# Side-chain swaps in a minibinder against the uS3 KH domain

A lone phenylalanine is the only aromatic residue in a site otherwise built mostly from aliphatic and charged side chains. The site spans helices and strands of the target, the KH type-2 domain of small ribosomal subunit protein uS3 from *Agathobacter rectalis*.

Target sequence: IRTFLKKKLYAAGVSKIEIERASDRVKVIIYTAKPGVVIGKGGAEIEKIKAEVQKLTDKKLVVDIKEVK

Starting minibinder, 77 residues: SNERERIKNAEIDRAVNLYKRFANDFVASGKISRSEGRELKSIIDEIGRDGKRSSSPSAVEDVIIEGLEIMLTIAMA

Folding the sequences together gives this model.
């Protein structure tokens, strides 16, 4: 993965992103040490991105945020 | 068939175009630099090309998910 993407992950405190696929949904699970940063600062933008990408697929997109540590 | 391939490629193009629009938005808002935006668009194009070349029945979904992961990563930064 590109170096600038690693920098962005580090700034957000994201340790990993997992994808769970099912027949009717795709769940994106974001593991972060800084859930307040993710929910507050980026939450509206996350919902905007999800809403636009939802138009590309018949599966229900679900974004879930999990705190690590 | 040729028709199924055309439909797949059109779906991938729609995803690629959406993700490039997000890349432009990130540059405009200052989340990434102009040079990072160009690099991001190059990555998006690569994902699209790989999807078009893939024989996987999930190729379109793979493109959508990989691009989504990248966009969410940047949005959270």
């Amino acid at each position: 993965i590109r170096t600038f993407l690693k920098k962005k992950l580090y700034a957000a405190g994201v340790s990993k992103i997992e994808i769970e696929r099912a027949s009717d949904r795709v769940k994106v699970i974001i593991y972060t040490a800084k859930p307040g940063v993710v929910i507050g600062k980026g939450g509206a933008e996350i919902e905007k991105i999800k809403a636009e990408v939802q138009k590309l697929t018949d599966k229900k997109l679900v974004v879930d945020i999990k705190e690590v540590k | 068939s040729n028709e199924r391939e055309r439909i797949k490629n059109a779906e991938i193009d729609r995803a690629v175009n959406l993700y490039k629009r997000f890349a432009n938005d990130f540059v405009a808002s200052g989340k990434i630099s102009r040079s990072e935006g160009r690099e991001l668009k190059s990555i998006i194009d690569e994902i699209g090309r790989d999807g078009k070349r893939s024989s996987s029945p999930s190729a379109v979904e793979d493109v959508i998910i990989e691009g989504l992961e990248i966009m969410l990563t940047i949005a959270m930064a």

All structures and binding outcomes here are computed estimates, not measurements. The binder's third helix supplies most of the starting interface. Each round is compared with the baseline, the best design up to that point.

## Round 1: L68F + L72I

With L68F + L72I, predicted binding improves. On binder helix 3, Leu68 meets target Val53, whereas Phe68 also reaches Val28, Ile49, Lys50 and Val63. Binder residue 72 keeps target Ile46 and trades Ile49 for Val28. Better hydrophobic packing may be responsible, though neither swap is isolated. Both enter the baseline.

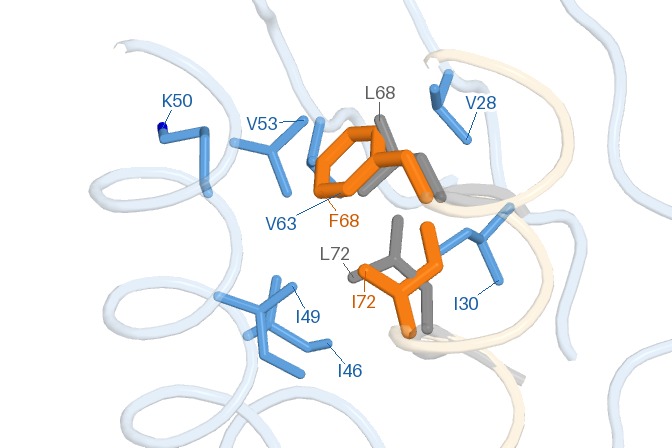
L68F + L72I, with old side chains in gray, new ones in orange, and target residues including Val28, Ile46 and Val53 in blue. Each close-up shows one of several predicted models, with close polar atoms joined by dashes; only those that persist from model to model count as bonds in the text.

## Round 2: I72M + M76Y

Once I72M + M76Y is made, the modelled interaction is undermined. Binder Met72 exchanges target Val28 for Ile49 and Val63. Near the helix end, binder Tyr76 loses target Val14 but gains Ile46, Val63 and a backbone hydrogen bond to Lys41. The added contacts do not explain the decline, and the pair is dropped.

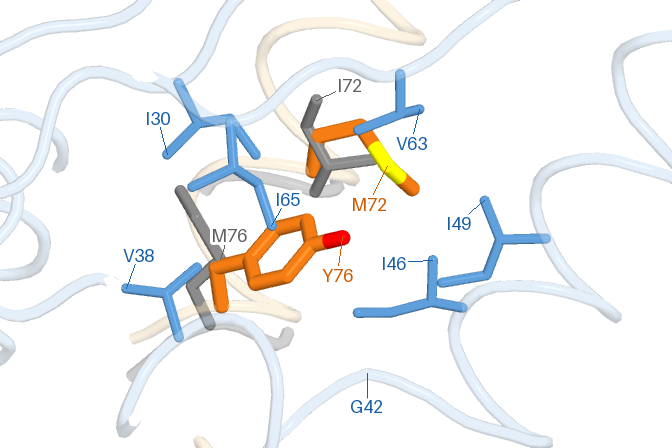
I72M + M76Y beside target Ile30, Val38, Ile46 and Val63.

## Round 3: F22M + E69I + T73I

The F22M + E69I + T73I change helps predicted binding. On helix 3, Glu69 touches target Ile17, while Ile69 extends to Ile19 and Val28. Binder Ile73 keeps threonine's contact with target Leu9 and adds Lys8 and Ile17. On helix 1, Met22 retains target Ile49 and Glu52. Isoleucines plausibly suit this nonpolar surface better than polar groups that must shed water, but the credit belongs to the set. All three swaps are carried forward.

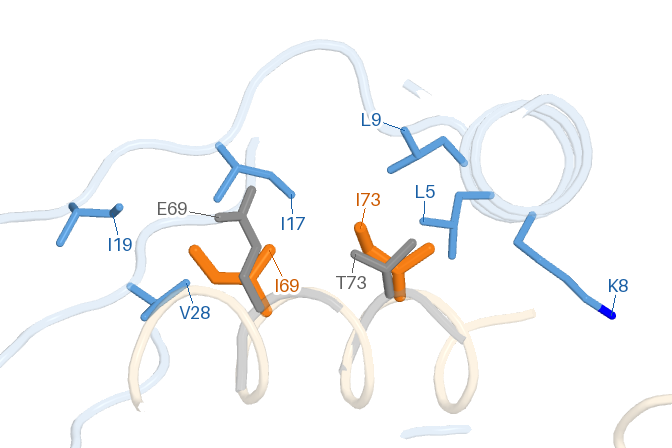
E69I + T73I facing target Lys8, Leu9, Ile17, Ile19 and Val28.

## Round 4: I73F

Assessed with I73F, the binder is predicted to underperform the baseline by a wide margin. Binder Phe73 keeps target Leu9 and Ile17 but loses Lys8, and neighbouring contacts shift. A rigid ring probably fits this space less well than a branched aliphatic chain. Ile73 stays.

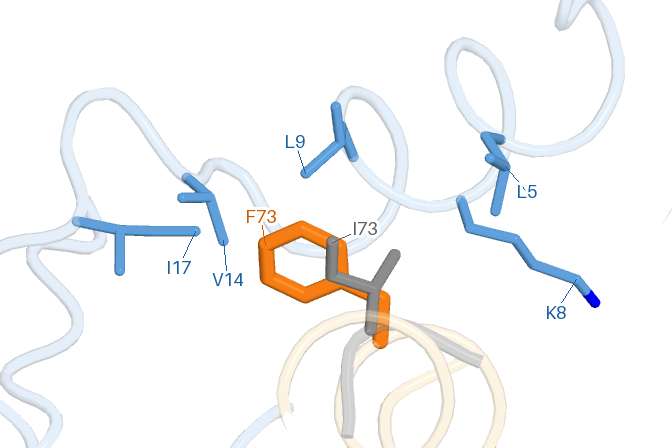
I73F among target Leu5, Lys8, Leu9 and Ile17.

## Round 5: L18K + M71W

Predicted affinity after L18K + M71W is reduced. On binder helix 1, Leu18 lies against target Glu52, Val53 and Leu56. The lysine forms a salt bridge to Glu52, but gives up Val53 and approaches the like-charged target Lys55. Binder residue 71 contacts target Ile49 either way. Repulsion, lost packing or tryptophan's bulk may outweigh the bridge, and neither swap is kept.

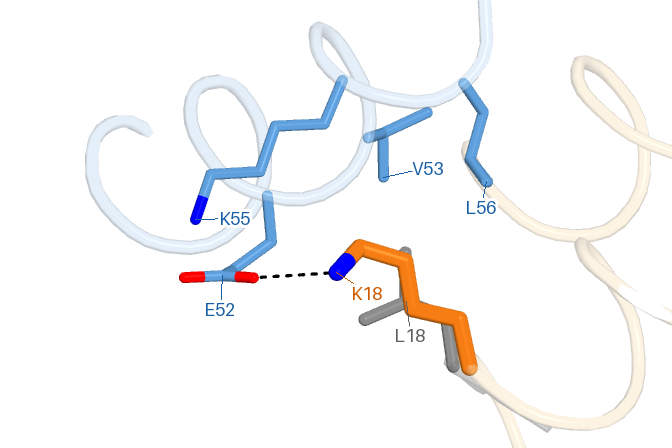
L18K near target Glu52, Val53, Lys55 and Leu56.

## Round 6: S58K

With S58K, computed binding is essentially unaffected. This binder loop residue only grazes target Arg21 as serine or lysine, so it is probably too peripheral for the charge to matter. The baseline stands.

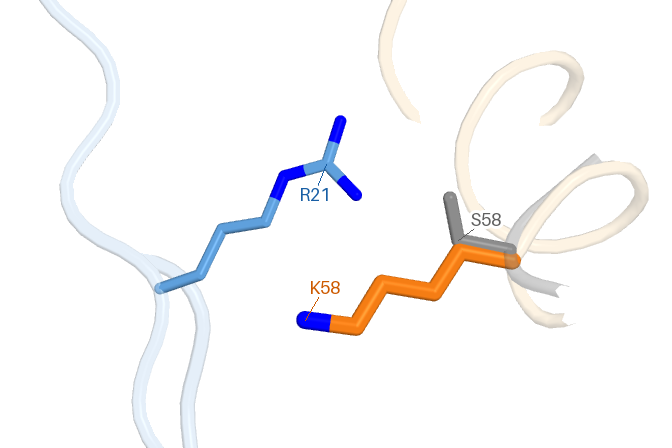
S58K beside target Arg21.

## Round 7: M71I

Once M71I is made, the modelled interaction is preserved at about the baseline level. Both side chains rest against target Ile49 from helix 3, suggesting that either nonpolar shape serves. The binder keeps Met71.

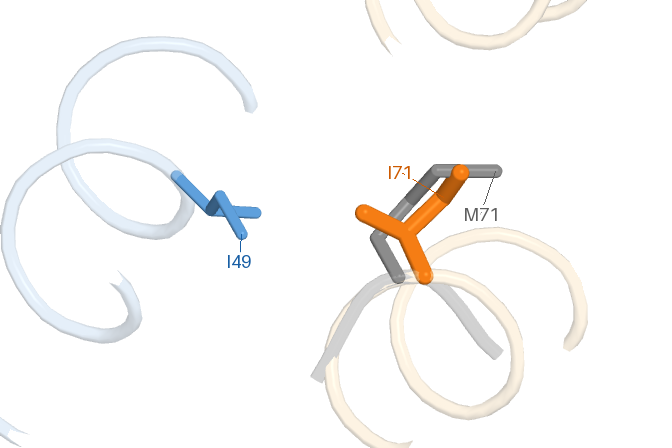
M71I next to target Ile49.

## Round 8: I65F + I69A

The I65F + I69A change badly hurts predicted binding. On helix 3, Phe65 keeps target Arg21 and Val26 but exchanges Ile19 for Leu61. Binder Ala69 has no lasting contact, where isoleucine reaches target Ile17, Ile19 and Val28. Uncovering these strand residues is a likely cost, and the ring may add to it. Both swaps are discarded.

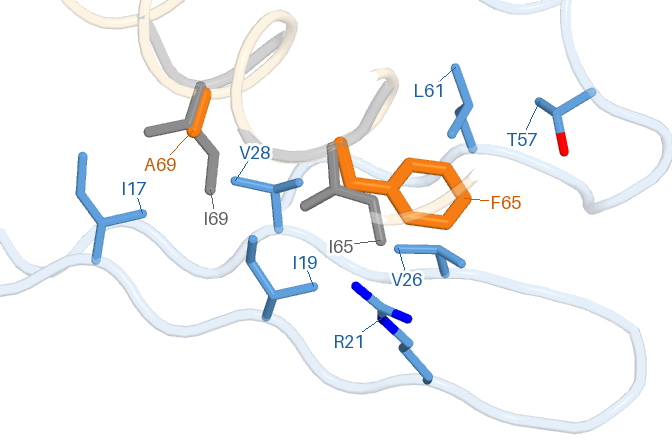
I65F + I69A with target Ile17, Ile19, Val26, Val28 and Leu61.

## Round 9: M22L

Assessed with M22L, the binder is expected to perform like the baseline. Its Leu22 only brushes target Ile49 and Glu52, which methionine contacts more fully. Binder Phe26 now meets Ile49, perhaps compensating. Met22 is retained.

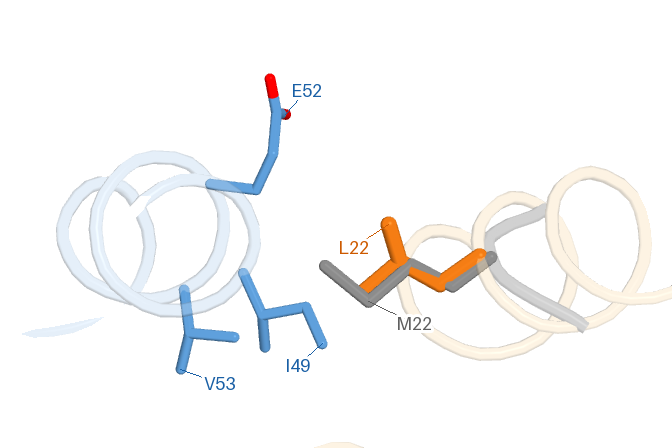
M22L opposite target Ile49, Glu52 and Val53.

## Round 10: M22I + E39D + I73M

Computed affinity after M22I + E39D + I73M is reduced. Binder Ile22 makes only faint contact with target Ile49 and Glu52, and binder Met73 loses target Lys8. On helix 2, Asp39 meets target Phe4 as glutamate does. Looser packing at 22 or 73 could be the cause, and the set is dropped.

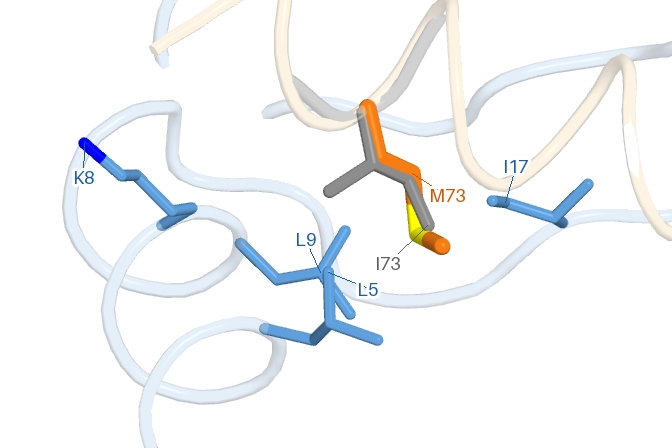
I73M with target Leu5, Lys8, Leu9 and Ile17.

## Round 11: E39W

With E39W, predicted binding suffers. Binder residue 39 still touches target Phe4, but binder Ile43, Ile69 and Ile74 lose target Arg2, Ile17 and Leu5, respectively. The large indole may unsettle the interface more than an aromatic pairing repays. Glu39 stays.

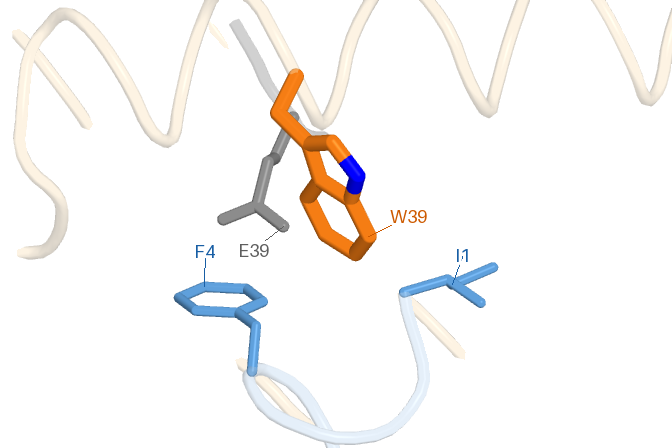
E39W beside target Ile1 and Phe4.

## Round 12: Y19K + I70L + I73V

Once Y19K + I70L + I73V is made, the modelled interaction is severely undermined. On binder helix 1, Tyr19 covers target Val53, whereas lysine merely skims Leu56. Binder Leu70 keeps target Leu5, and the shorter Val73 keeps target Lys8 and Leu9 without Ile17. Reduced nonpolar coverage is a plausible cause, but no single swap can be blamed. None is kept.

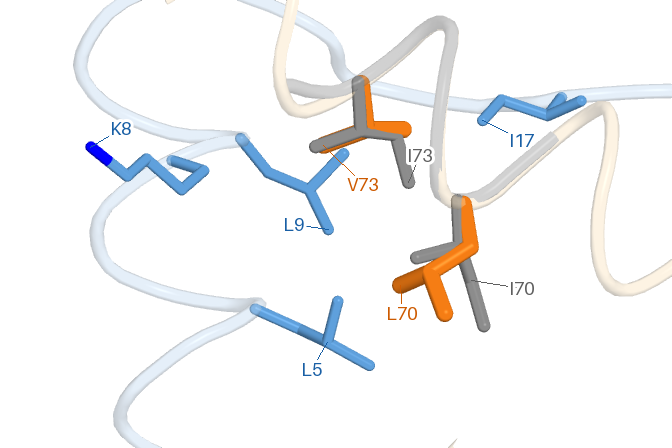
I70L + I73V facing target Leu5, Lys8, Leu9 and Ile17.

## Round 13: I65W

The I65W change sharply hurts predicted binding. Binder Trp65 keeps target Val26 and gains Leu61, but leaves Ile19 and Arg21. The salt bridge from binder Glu61 to target Arg21 also disappears. Phenylalanine at this position likewise loses Ile19, suggesting that rings sit poorly against these strands. The binder keeps Ile65.

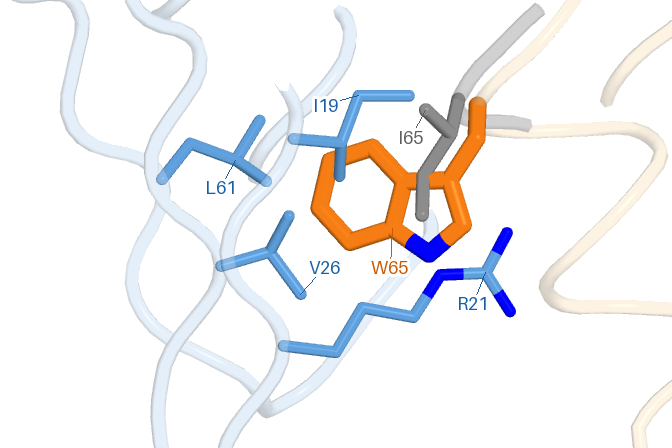
I65W among target Ile19, Arg21, Val26 and Leu61.

## Round 14: S42W + I64F + I74W

Assessed with S42W + I64F + I74W, the binder is predicted to fall far below the baseline. On helix 2, Ser42 grazes target Arg2, while tryptophan meets Ile1. Binder Phe64 retains target Leu56, and binder Trp74 leaves target Phe4 and Leu5 for Lys8. The combined bulk may prevent close seating of the helices. The baseline stands.

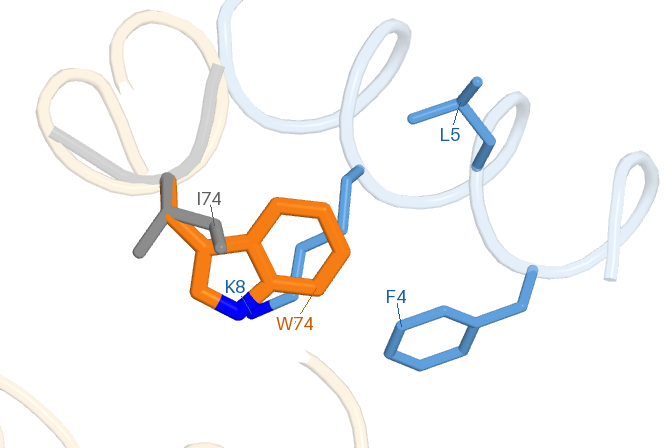
I74W near target Phe4, Leu5 and Lys8.

## Round 15: S56D + I74V

Expected affinity after S56D + I74V is about unchanged. Binder loop residue 56 has no lasting target contact in either form. Binder Val74 only lightly touches target Phe4, Leu5 and Lys8, so isoleucine's firmer contact with the first two appears dispensable. Neither swap is adopted.

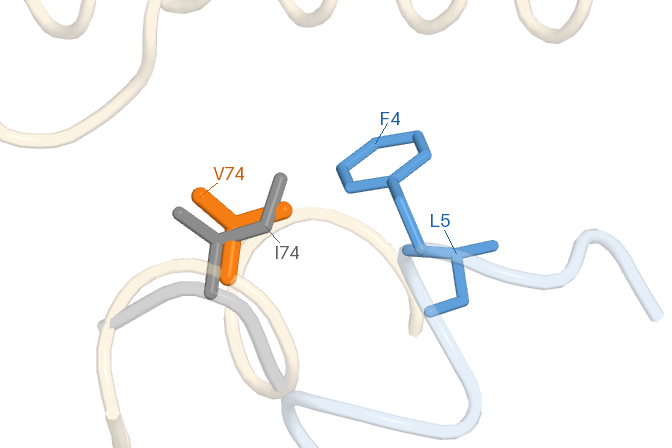
I74V beside target Phe4 and Leu5.

## Round 16: I73Y + A75K

With I73Y + A75K, computed binding suffers greatly. Binder Tyr73 exchanges target Lys8 for Val14, while binder Lys75 keeps alanine's contact with target Glu45 and adds Ile49. The result echoes I73F and suggests another ill-fitting ring, although the lysine may contribute. Both are discarded.

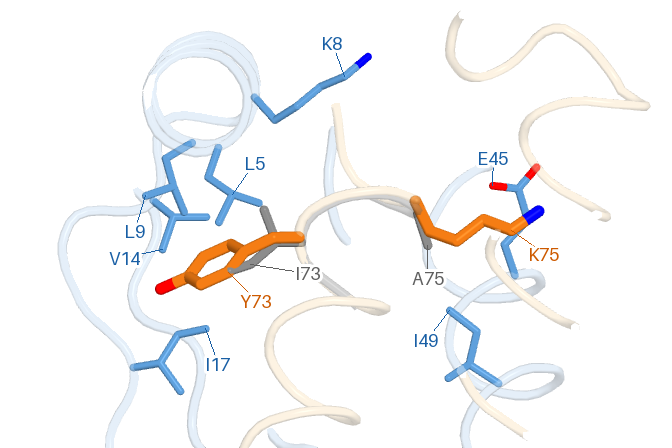
I73Y + A75K with target Lys8, Leu9, Val14, Glu45 and Ile49.

## Round 17: E36H + E46M + D62N

Once E36H + E46M + D62N is made, the predicted interaction is weakened. On helix 2, His36 still meets target Phe4, but Met46 forfeits the salt bridge to target Arg2. On helix 3, Asn62 replaces a salt bridge to target Arg21 with a hydrogen bond. Lost charge pairing is the likely reason, and the acidic residues remain.

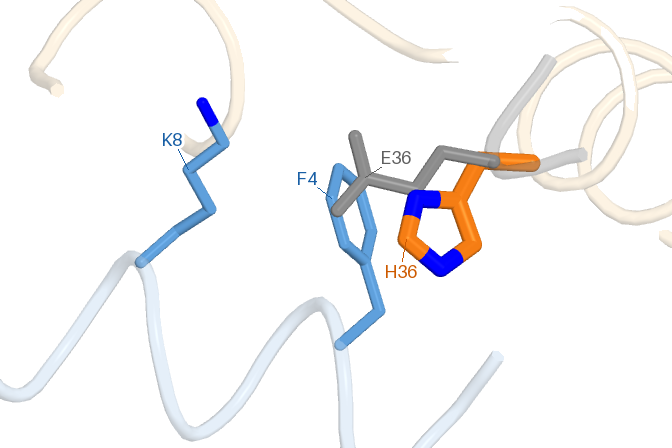
E36H next to target Phe4 and Lys8.

## Round 18: F68L

The F68L change helps predicted binding. Binder Leu68 keeps only target Val53 from phenylalanine's broad footprint. Meanwhile, binder Ile72 gains target Ile30 and Val63, and binder Glu36 forms a salt bridge with target Lys8. Some contacts lapse, including that of binder Ile73 with target Ile17. The smaller residue may let the helix settle better. The reversal is kept, and it hints that L72I drives the gain in round 1, although the surrounding sequence differs.

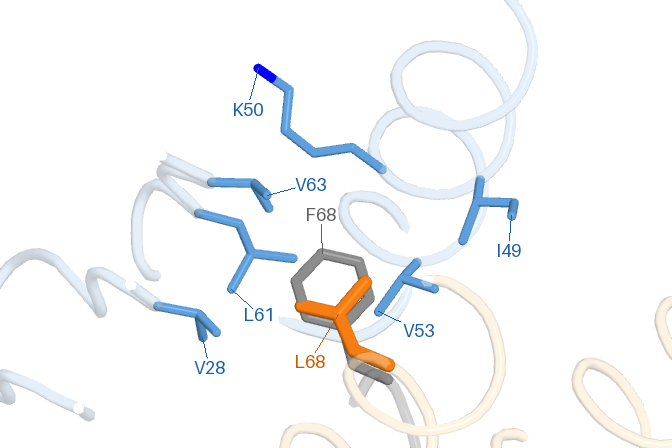
F68L among target Val28, Ile49, Val53, Leu61 and Val63.

## The resulting design

The round 18 design is the best overall. It carries F22M + E69I + L72I + T73I and is predicted to bind far better than the start, with a confidently modelled interface.

Final sequence: SNERERIKNAEIDRAVNLYKRMANDFVASGKISRSEGRELKSIIDEIGRDGKRSSSPSAVEDVIIEGLIIMIIIAMA

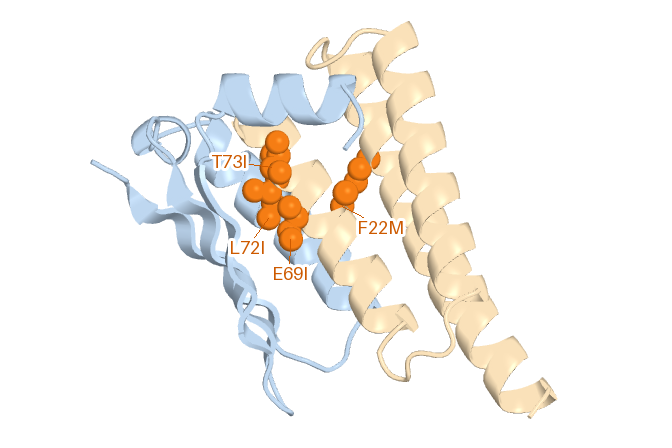
The final complex, with the target in pale blue, the binder in pale orange and side chains that differ from the start as orange spheres.

## What this target wants from a binder

The predictions favor a row of medium-sized aliphatic side chains on binder helix 3. Ile65 and Ile69 cover the target strands around Ile19, Leu68 meets target Val53, Ile72 reaches target Ile30, Ile46 and Val63, and Ile73 lies against target Lys8 and Leu9. Single swaps support the choices at 65, 68 and 73, while those at 69 and 72 rest on combined swaps.

Around this core, combined swaps favor keeping binder Leu18 and Tyr19 against the target helix bearing Val53, and Met76 near target Ile30. They also favor acidic residues at binder positions 46 and 62, opposite target Arg2 and Arg21. The binder tolerates leucine at 22, isoleucine at 71, valine at 74 and the charges tried at loop positions 56 and 58.

The main thing to avoid is added aromatic bulk, most clearly at binder positions 65 and 73, and also at 39 and, in the final setting, 68. Designs that trim Ile69 to alanine or place lysine at 18 or 19 also fare poorly, though alongside other swaps. On this surface, the predictions favor side chains that fit over those that simply touch more of the target.